A leucine on a helix of the target, an SRPBCC family protein from Paracoccaceae, lay at the center of the site, where side chains from two helices of a 69-residue minibinder converged on it.

Target sequence: MRFSAREDIEAPIDYVYGKITDFGGFERSAMRRGIDVERKDSLAGVEVGANWHVGFKFRGKSRAADLTLQKVDHPNGIDIGFTSGGVEGSTNIELVPLSPARTRLIIRLDMAPRTLAARLLLQSLKLAKNNLTQKFKTRIADFAEDIETSYTGV

Starting binder sequence: NEEKAEAIIEMFIELVEKFNELDEEEKEENGKKFLKLARDIHRYIKKELGSQYLGGFEDVLEQLEEKYE

A model of the two together, with the target as the first chain:
Amino acid sequence: MRFSAREDIEAPIDYVYGKITDFGGFERSAMRRGIDVERKDSLAGVEVGANWHVGFKFRGKSRAADLTLQKVDHPNGIDIGFTSGGVEGSTNIELVPLSPARTRLIIRLDMAPRTLAARLLLQSLKLAKNNLTQKFKTRIADFAEDIETSYTGV
Amino acid sequence: NEEKAEAIIEMFIELVEKFNELDEEEKEENGKKFLKLARDIHRYIKKELGSQYLGGFEDVLEQLEEKYE
């Protein structure tokens, strides 16, 4: 199961890269939304092997995911792998410099089941795929706008 | 009971996959009937085999109920 989005951001690639790798910022944002996030590594920077345990609610049930930074290609992007129950997945974020002050962000989310329960769960998401695709694209567009606004703010 | 539950769930997954491949008109025509079928299978597994085998099944039911109930 795959979701993808593309956004053009009026900011330099290094600024955008700094925003997509601001893991402390993502952690604080998650806590404000009631998502339980625990960073499990002791790495100092943006390094392969950074990992998190995430507790969240989905369809009224408490669920958990384990996320791992699997690839760092400064400033061009990152890959994050995750597992949640019997679901395995990855997120790829690719940055393309369109000009010195303009960056294209391409994001792909891929998920695959490893259990019968996960096969059923992913089929339930396919039943709602049009709505979930729109939500995904809207959230990425909002994220891209926030980056652009923050770049121009000072 | 594990083997029976897994076989029934694998068959149900195939049915859901085929339902998901229908066009929107066919889904609207068949959605309520498919929801009824899904509820009957859920009830059978729960009562005859055990509720421990229903992981993920209720996620499918919730989506079908939201769309076709």
């Amino acid at each position: 199961m795959r979701f993808s989005a593309r956004e053009d951001i009026e900011a330099p690639i290094d600024y955008v890269y700094g925003k997509i790798t601001d893991f402390g910022g993502f952690e604080r944002s998650a806590m404000r939304r009631g998502i339980d996030v625990e960073r499990k590594d002791s790495l100092a920077g943006v390094e392969v092997g950074a990992n998190w345990h995430v507790g969240f609610k989905f369809r009224g049930k408490s669920r958990a995911a384990d996320l791992t930074l699997q690839k760092v290609d400064h400033p061009n992007g990152i890959d994050i792998g995750f597992t949640s129950g019997g679901v395995e997945g990855s997120t790829n974020i690719e940055l393309v410099p369109l000009s010195p002050a303009r960056t294209r962000l391409i994001i792909r989310l891929d998920m695959a089941p490893r259990t019968l329960a996960a096969r059923l769960l992913l089929q339930s998401l396919k039943l709602a795929k049009n709505n979930l695709t729109q939500k995904f694209k809207t959230r990425i567009a909002d994220f891209a706008e926030d980056i652009e606004t923050s770049y121009t703010g000072v | 009971n594990e083997e029976k539950a897994e076989a029934i769930i694998e068959m149900f997954i195939e049915l859901v996959e085929k339902f998901n491949e229908l066009d929107e008109e066919e889904k609207e025509e068949n959605g309520k009937k498919f929801l009824k079928l899904a509820r009957d299978i859920h009830r059978y597994i729960k009562k005859e085999l055990g509720s421990q085998y229903l992981g993920g099944f209720e996620d499918v039911l919730e989506q079908l109920e939201e769309k076709y109930e």

That leucine, Leu120, formed a hydrophobic stripe with the target's Leu116, Leu121 and Leu127, flanked by Arg119, Gln123 and Lys126. The binder's first and third helices covered the stripe, and the third also reached the target's Arg59, Lys61 and Arg63. All structures were computed, and every statement about binding rests on a prediction for the interface, not a measurement. Each mutant was built on and compared with the reference, the best design up to that point.

The swap F57R replaced a phenylalanine in the binder's third helix that rested against target Leu120. Predicted affinity decreased sharply, and the mutant could not be placed reliably on the target. A charged side chain was probably a poor cover for this leucine.

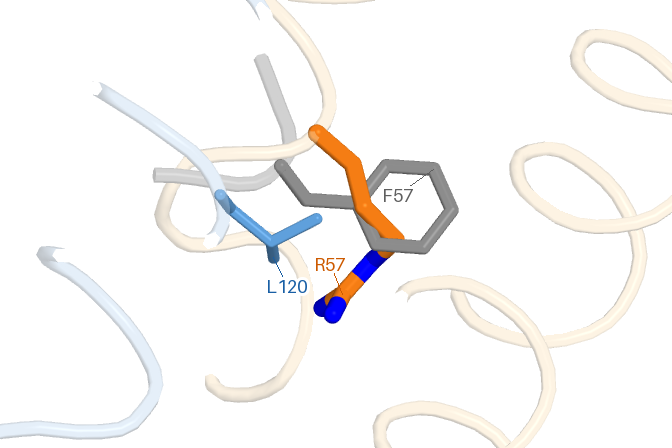
F57R beside target Leu120, with the old side chain in gray, the new one in orange and target residues in blue. Here and below, any dashes link polar atoms that lie close in one sampled model; only those that persist from model to model count as bonds in the text.

In the first helix, E10Y altered a glutamate that only grazed target Leu116 and Arg119. Computed binding went down. The tyrosine did settle against Leu116, so the contacts offered no clear explanation, although removing a negative charge near Arg119 may have contributed.

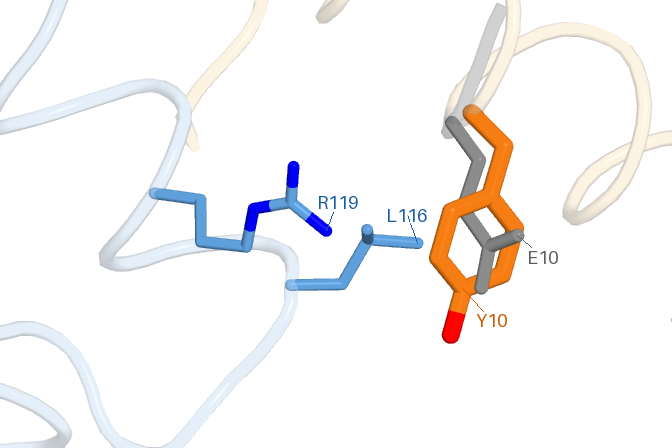
E10Y with target Leu116 and Arg119.

Binder Asn20, changed by N20L, had hydrogen-bonded to target Gln123 and lain against Lys126 and Leu127. The swap was predicted to improve binding, and this mutant became the reference. Leucine gave up the hydrogen bond but kept both other partners, and likely suited Leu127 and the hydrocarbon stem of Lys126 better than an amide did. Nearby, binder Ile13 gained side-chain contact and a backbone hydrogen bond with Gln123, while Glu17 moved from Gln123 to a salt bridge with Lys126.

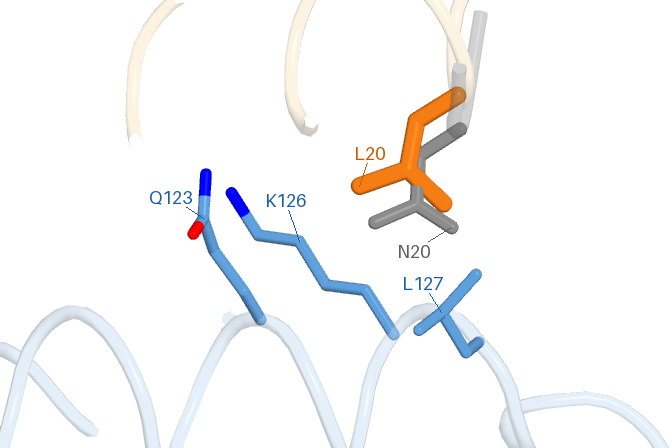
N20L with target Gln123, Lys126 and Leu127.

I9V/E62M combined swaps at an isoleucine touching target Leu116 and Leu120 and at a glutamate that only brushed target Arg59. The pair gave a predicted gain and was carried forward. Valine retained both leucine contacts, and methionine lay against Arg59, perhaps using the nonpolar part of the arginine. This mutant alone could not separate the two effects.

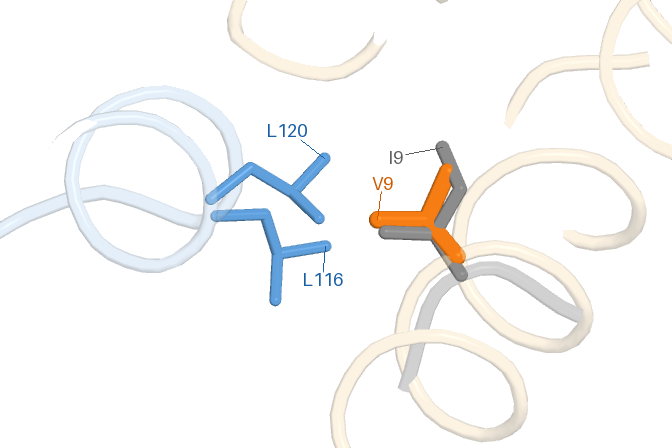
I9V with target Leu116 and Leu120.

E17D shortened the binder glutamate that formed the salt bridge with target Lys126. Predicted affinity was essentially unchanged, and the reference stayed. Aspartate hydrogen-bonded to target Gln123 instead, suggesting that the bridge was either minor or replaceable by another polar contact.

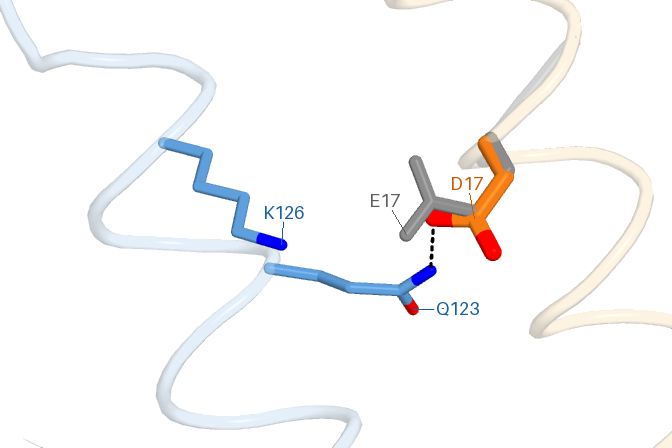
E17D with target Gln123 and Lys126.

Gly56, in the binder loop before the third helix, made only glancing contact with target Ala117, Leu120 and Leu121 and was replaced in G56D. A large predicted loss followed, with no dependable binding pose. There was probably little room for a side chain here, and a carboxylate would also have faced nonpolar surroundings.

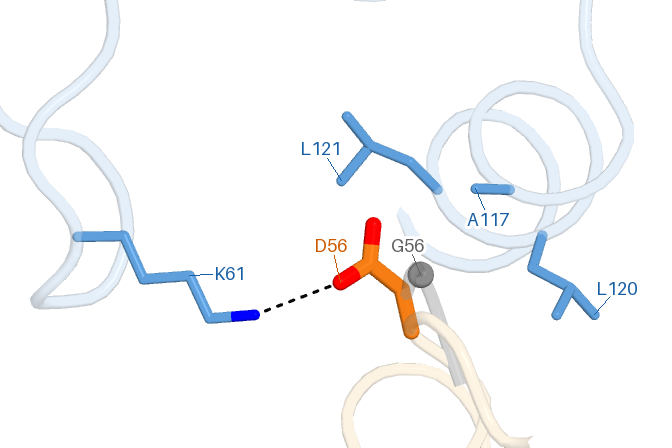
G56D with target Lys61, Ala117, Leu120 and Leu121.

L20W/D59Q enlarged the binder leucine next to target Lys126 and Leu127 and neutralized the aspartate that contacted target Leu121 and formed salt bridges with Arg59 and Arg63. Computed binding went down steeply, and the position of the binder became uncertain. Crowding by tryptophan, loss of the negative charge or both could have been responsible.

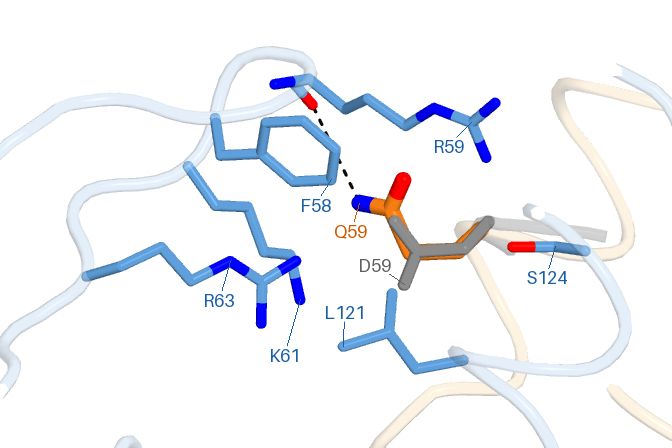
D59Q with target Phe58, Arg59, Lys61, Arg63, Leu121 and Ser124.

The swap I13Q put a polar side chain in place of an isoleucine lying against target Arg119, Leu120 and Gln123. It was predicted to leave binding about the same and was not retained. Glutamine kept those partners and the backbone hydrogen bond to Gln123, and also reached Leu116, possibly because its methylene groups could stand in for isoleucine. Binder Leu20 gained contact with Gln123, while Glu6 parted from Leu116, Val9 from Leu120 and Glu17 from Lys126.

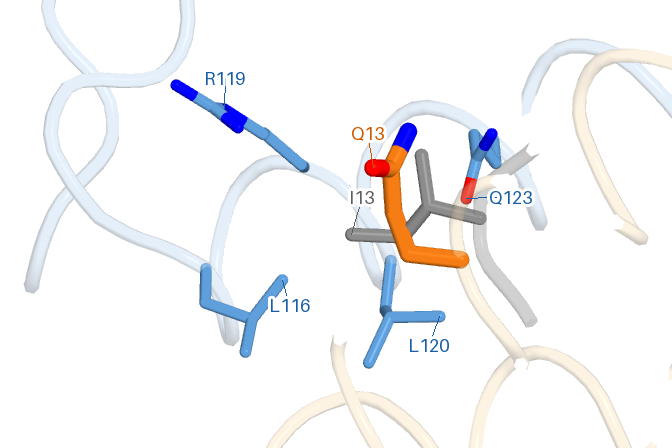
I13Q with target Leu116, Arg119, Leu120 and Gln123.

In the third helix, Q63V replaced a glutamine that touched target Arg59, Ser124 and Leu127. Predicted affinity increased, and the swap joined N20L and I9V/E62M in the reference. Valine left Arg59, stayed against Ser124 and Leu127, and added Ala128. A compact nonpolar group apparently fitted beside the small serine and alanine better than a long polar one.

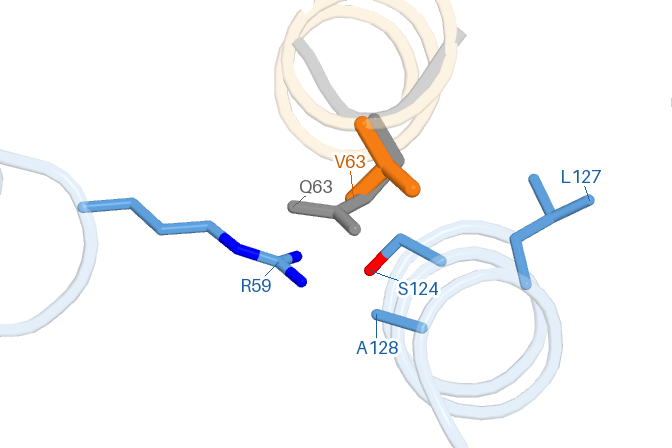
Q63V with target Arg59, Ser124, Leu127 and Ala128.

F57I exchanged the binder's aromatic ring over target Leu120 for a branched aliphatic group. Computed binding held roughly steady, so phenylalanine was kept. Isoleucine scarcely reached Leu120, and neighboring contacts shifted, including loss of the bridge from binder Glu17 to Lys126. Taken with F57R, this suggested that nonpolar character mattered more here than the ring itself.

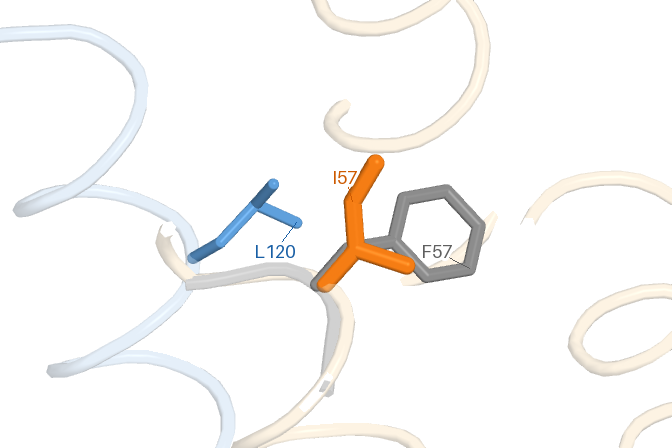
F57I with target Leu120.

E17S/G55I altered the binder glutamate, at this stage bonded to both target Gln123 and Lys126, and a loop glycine at the fringe of Ala117 and Leu120. Neither a gain nor a loss was predicted, and the pair was set aside. Serine preserved the hydrogen bond to Gln123 without the salt bridge, and isoleucine met Ala117. Both positions seemed tolerant, although opposing effects could have canceled.

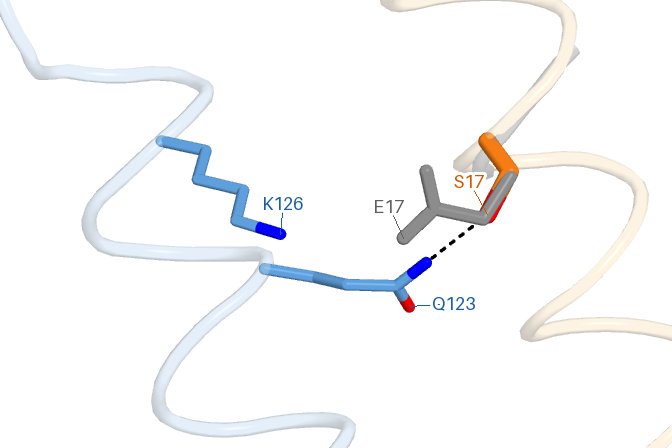
E17S with target Gln123 and Lys126.

V9I restored the starting residue where the binder's valine contacted target Leu116 and Leu120. Predicted affinity hardly moved, and valine remained. Isoleucine touched the same leucines, though binder Glu17 lost its salt bridge. Since the two residues appeared interchangeable, the earlier gain from I9V/E62M probably came from the methionine.

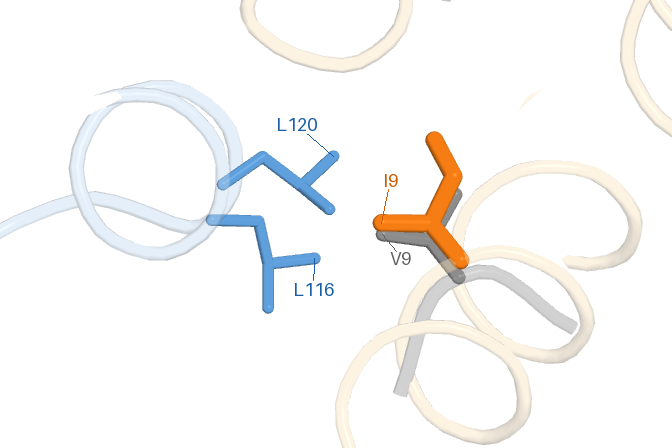
V9I with target Leu116 and Leu120.

G56W introduced a bulky aromatic group at the loop glycine bordering target Ala117, Leu120 and Leu121. It was predicted to impair binding severely. Tryptophan contacted all of these and target Arg63, and binder Val16 and Tyr53 gained hydrophobic contacts. However, binder Glu58 lost its salt bridge to Lys61, Asp59 left Leu121, and Glu17 left Lys126. As both aspartate and tryptophan were costly, the position likely needed glycine's small size or backbone flexibility.

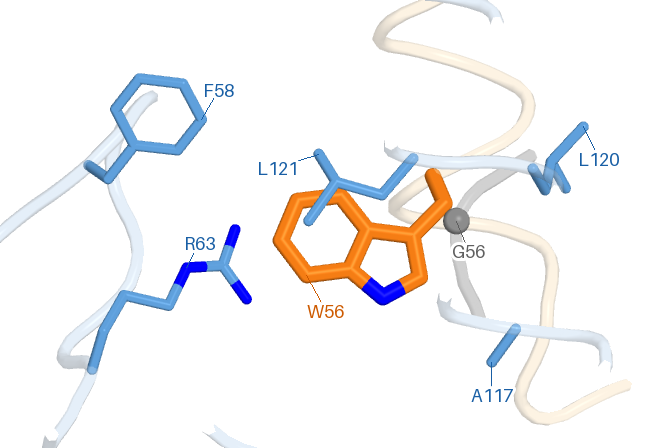
G56W with target Phe58, Arg63, Ala117, Leu120 and Leu121.

D59E lengthened the binder aspartate that touched target Leu121 and paired with target Arg59 and Arg63. Computed binding went down. Glutamate held on to Arg63 and Leu121 but traded Arg59 for Lys61, while binder Glu58 lost its own bridge to that lysine and Val63 lost Ala128. With charge conserved, the extra length was the likely cause.

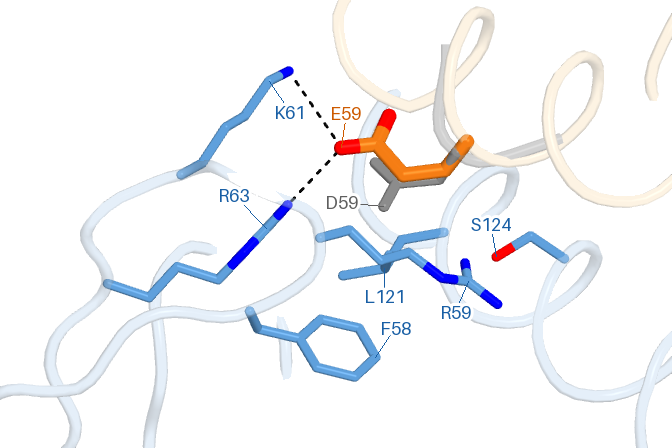
D59E with target Phe58, Arg59, Lys61, Arg63, Leu121 and Ser124.

L20P/M62I changed the binder leucine beside target Lys126 and Leu127 together with the methionine on target Arg59. The predicted loss was large, and no trustworthy complex emerged. Proline lacks the backbone NH needed within a helix and may have distorted the first one, but a cost from the shorter, branched isoleucine could not be excluded.

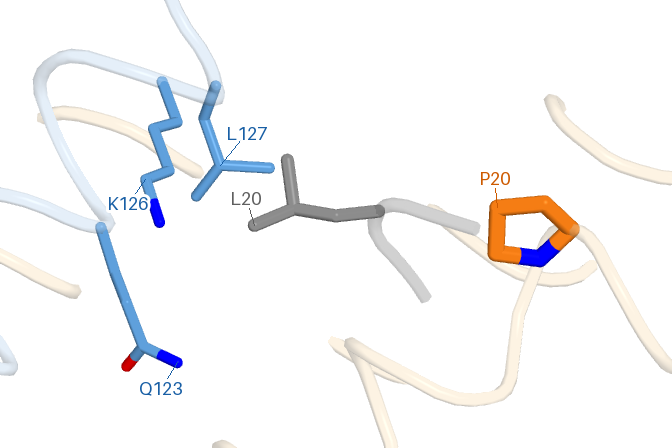
L20P, overlaid on the reference pose, with target Gln123, Lys126 and Leu127.

Binder Val60 sat against target Leu120 and Ser124 before the swap V60Y. Predicted affinity decreased markedly, and the model gave no credible placement for the binder. The helices probably approached too closely at this point to admit a tyrosine ring.

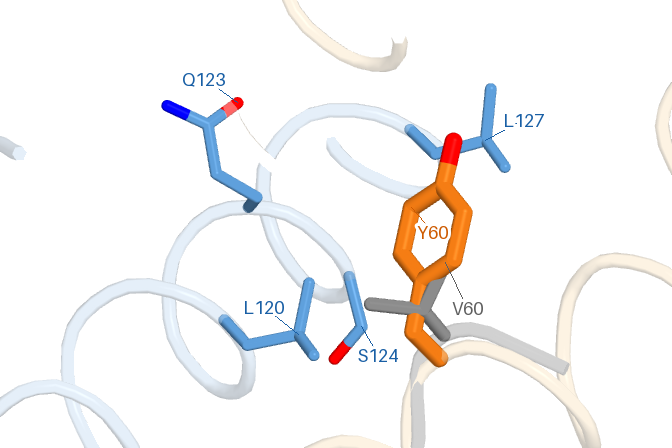
V60Y with target Leu120, Gln123, Ser124 and Leu127.

I13F/F19M replaced the binder isoleucine facing target Arg119, Leu120 and Gln123 and the phenylalanine touching Leu127. Computed binding went far down, leaving the binding mode unresolved. A rigid ring at position 13 may have crowded a space that accepted flexible glutamine, or methionine may have supported Leu127 and the binder's own fold less well. The swaps were not tested separately.

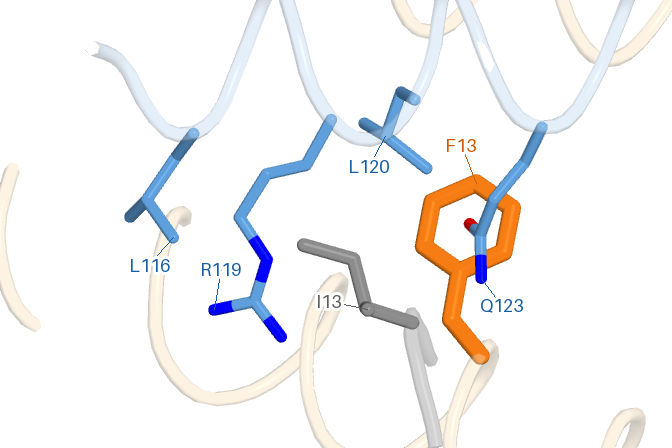
I13F, overlaid on the reference pose, with target Leu116, Arg119, Leu120 and Gln123.

Q52P changed a binder loop glutamine that had no persistent contact with the target. The swap was predicted to impair binding. Proline made no lasting contact either, and the only loss was the bridge from binder Glu17 to target Lys126, which other mutants had shed without penalty. The contacts therefore did not explain the result, though proline may have constrained the loop unfavorably.

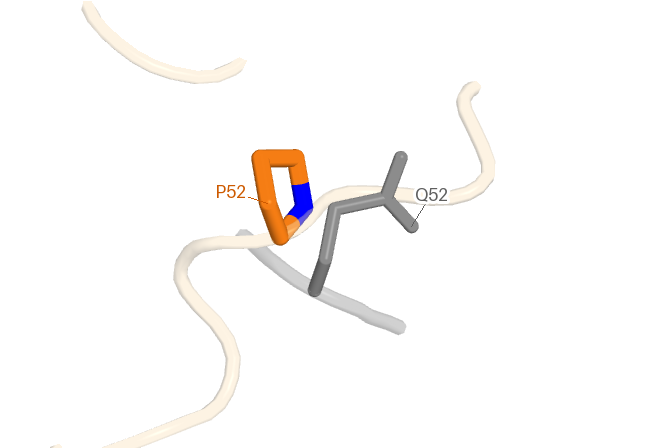
Q52P in the binder, with no target residue near enough to be drawn.

The best design overall carried I9V/N20L/E62M/Q63V. Its predicted affinity was far higher than that of the starting binder, and its interface was modeled with confidence.

Final binder sequence: NEEKAEAIVEMFIELVEKFLELDEEEKEENGKKFLKLARDIHRYIKKELGSQYLGGFEDVLMVLEEKYE

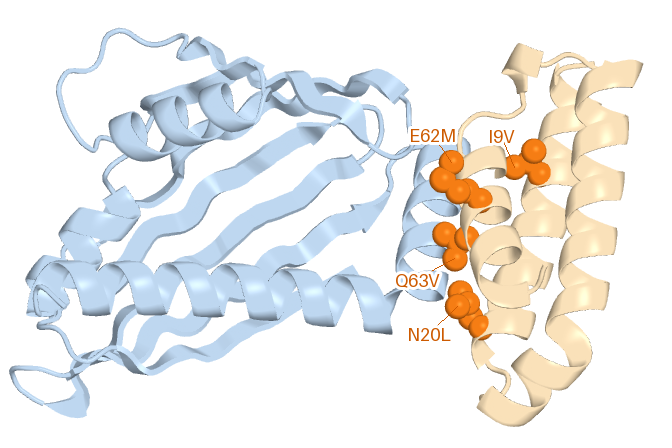
The whole final complex, with the target in pale blue, the binder in pale orange and the side chains that differ from the start as orange spheres.

For this target, the predictions favored close nonpolar coverage of the leucine stripe. Binder Val9, Phe12, Ile13, Phe57 and Val60 surrounded target Leu120, while Phe19, Leu20, Val63 and Leu64 enclosed Leu127. The clearest predicted gains came from replacing polar residues near Leu127 with modest aliphatic ones, leucine at binder position 20 and valine at 63, and probably from methionine at 62 against target Arg59. The target's basic patch was best matched by a short acid, binder Asp59, bridging Arg59 and Arg63, with Glu58 paired to Lys61.

Binder position 9 accepted valine or isoleucine, 13 isoleucine or glutamine, 57 phenylalanine or isoleucine, and 17 more than one polar residue. The predictions argued for keeping glycine at 56 and against arginine at 57, tyrosine at 10 or 60, a longer acid at 59 and proline at 52. They also disfavored tryptophan or proline at 20 and phenylalanine at 13, with less certainty because each came with another swap. Added bulk brought no predicted benefit, even where it created new contacts.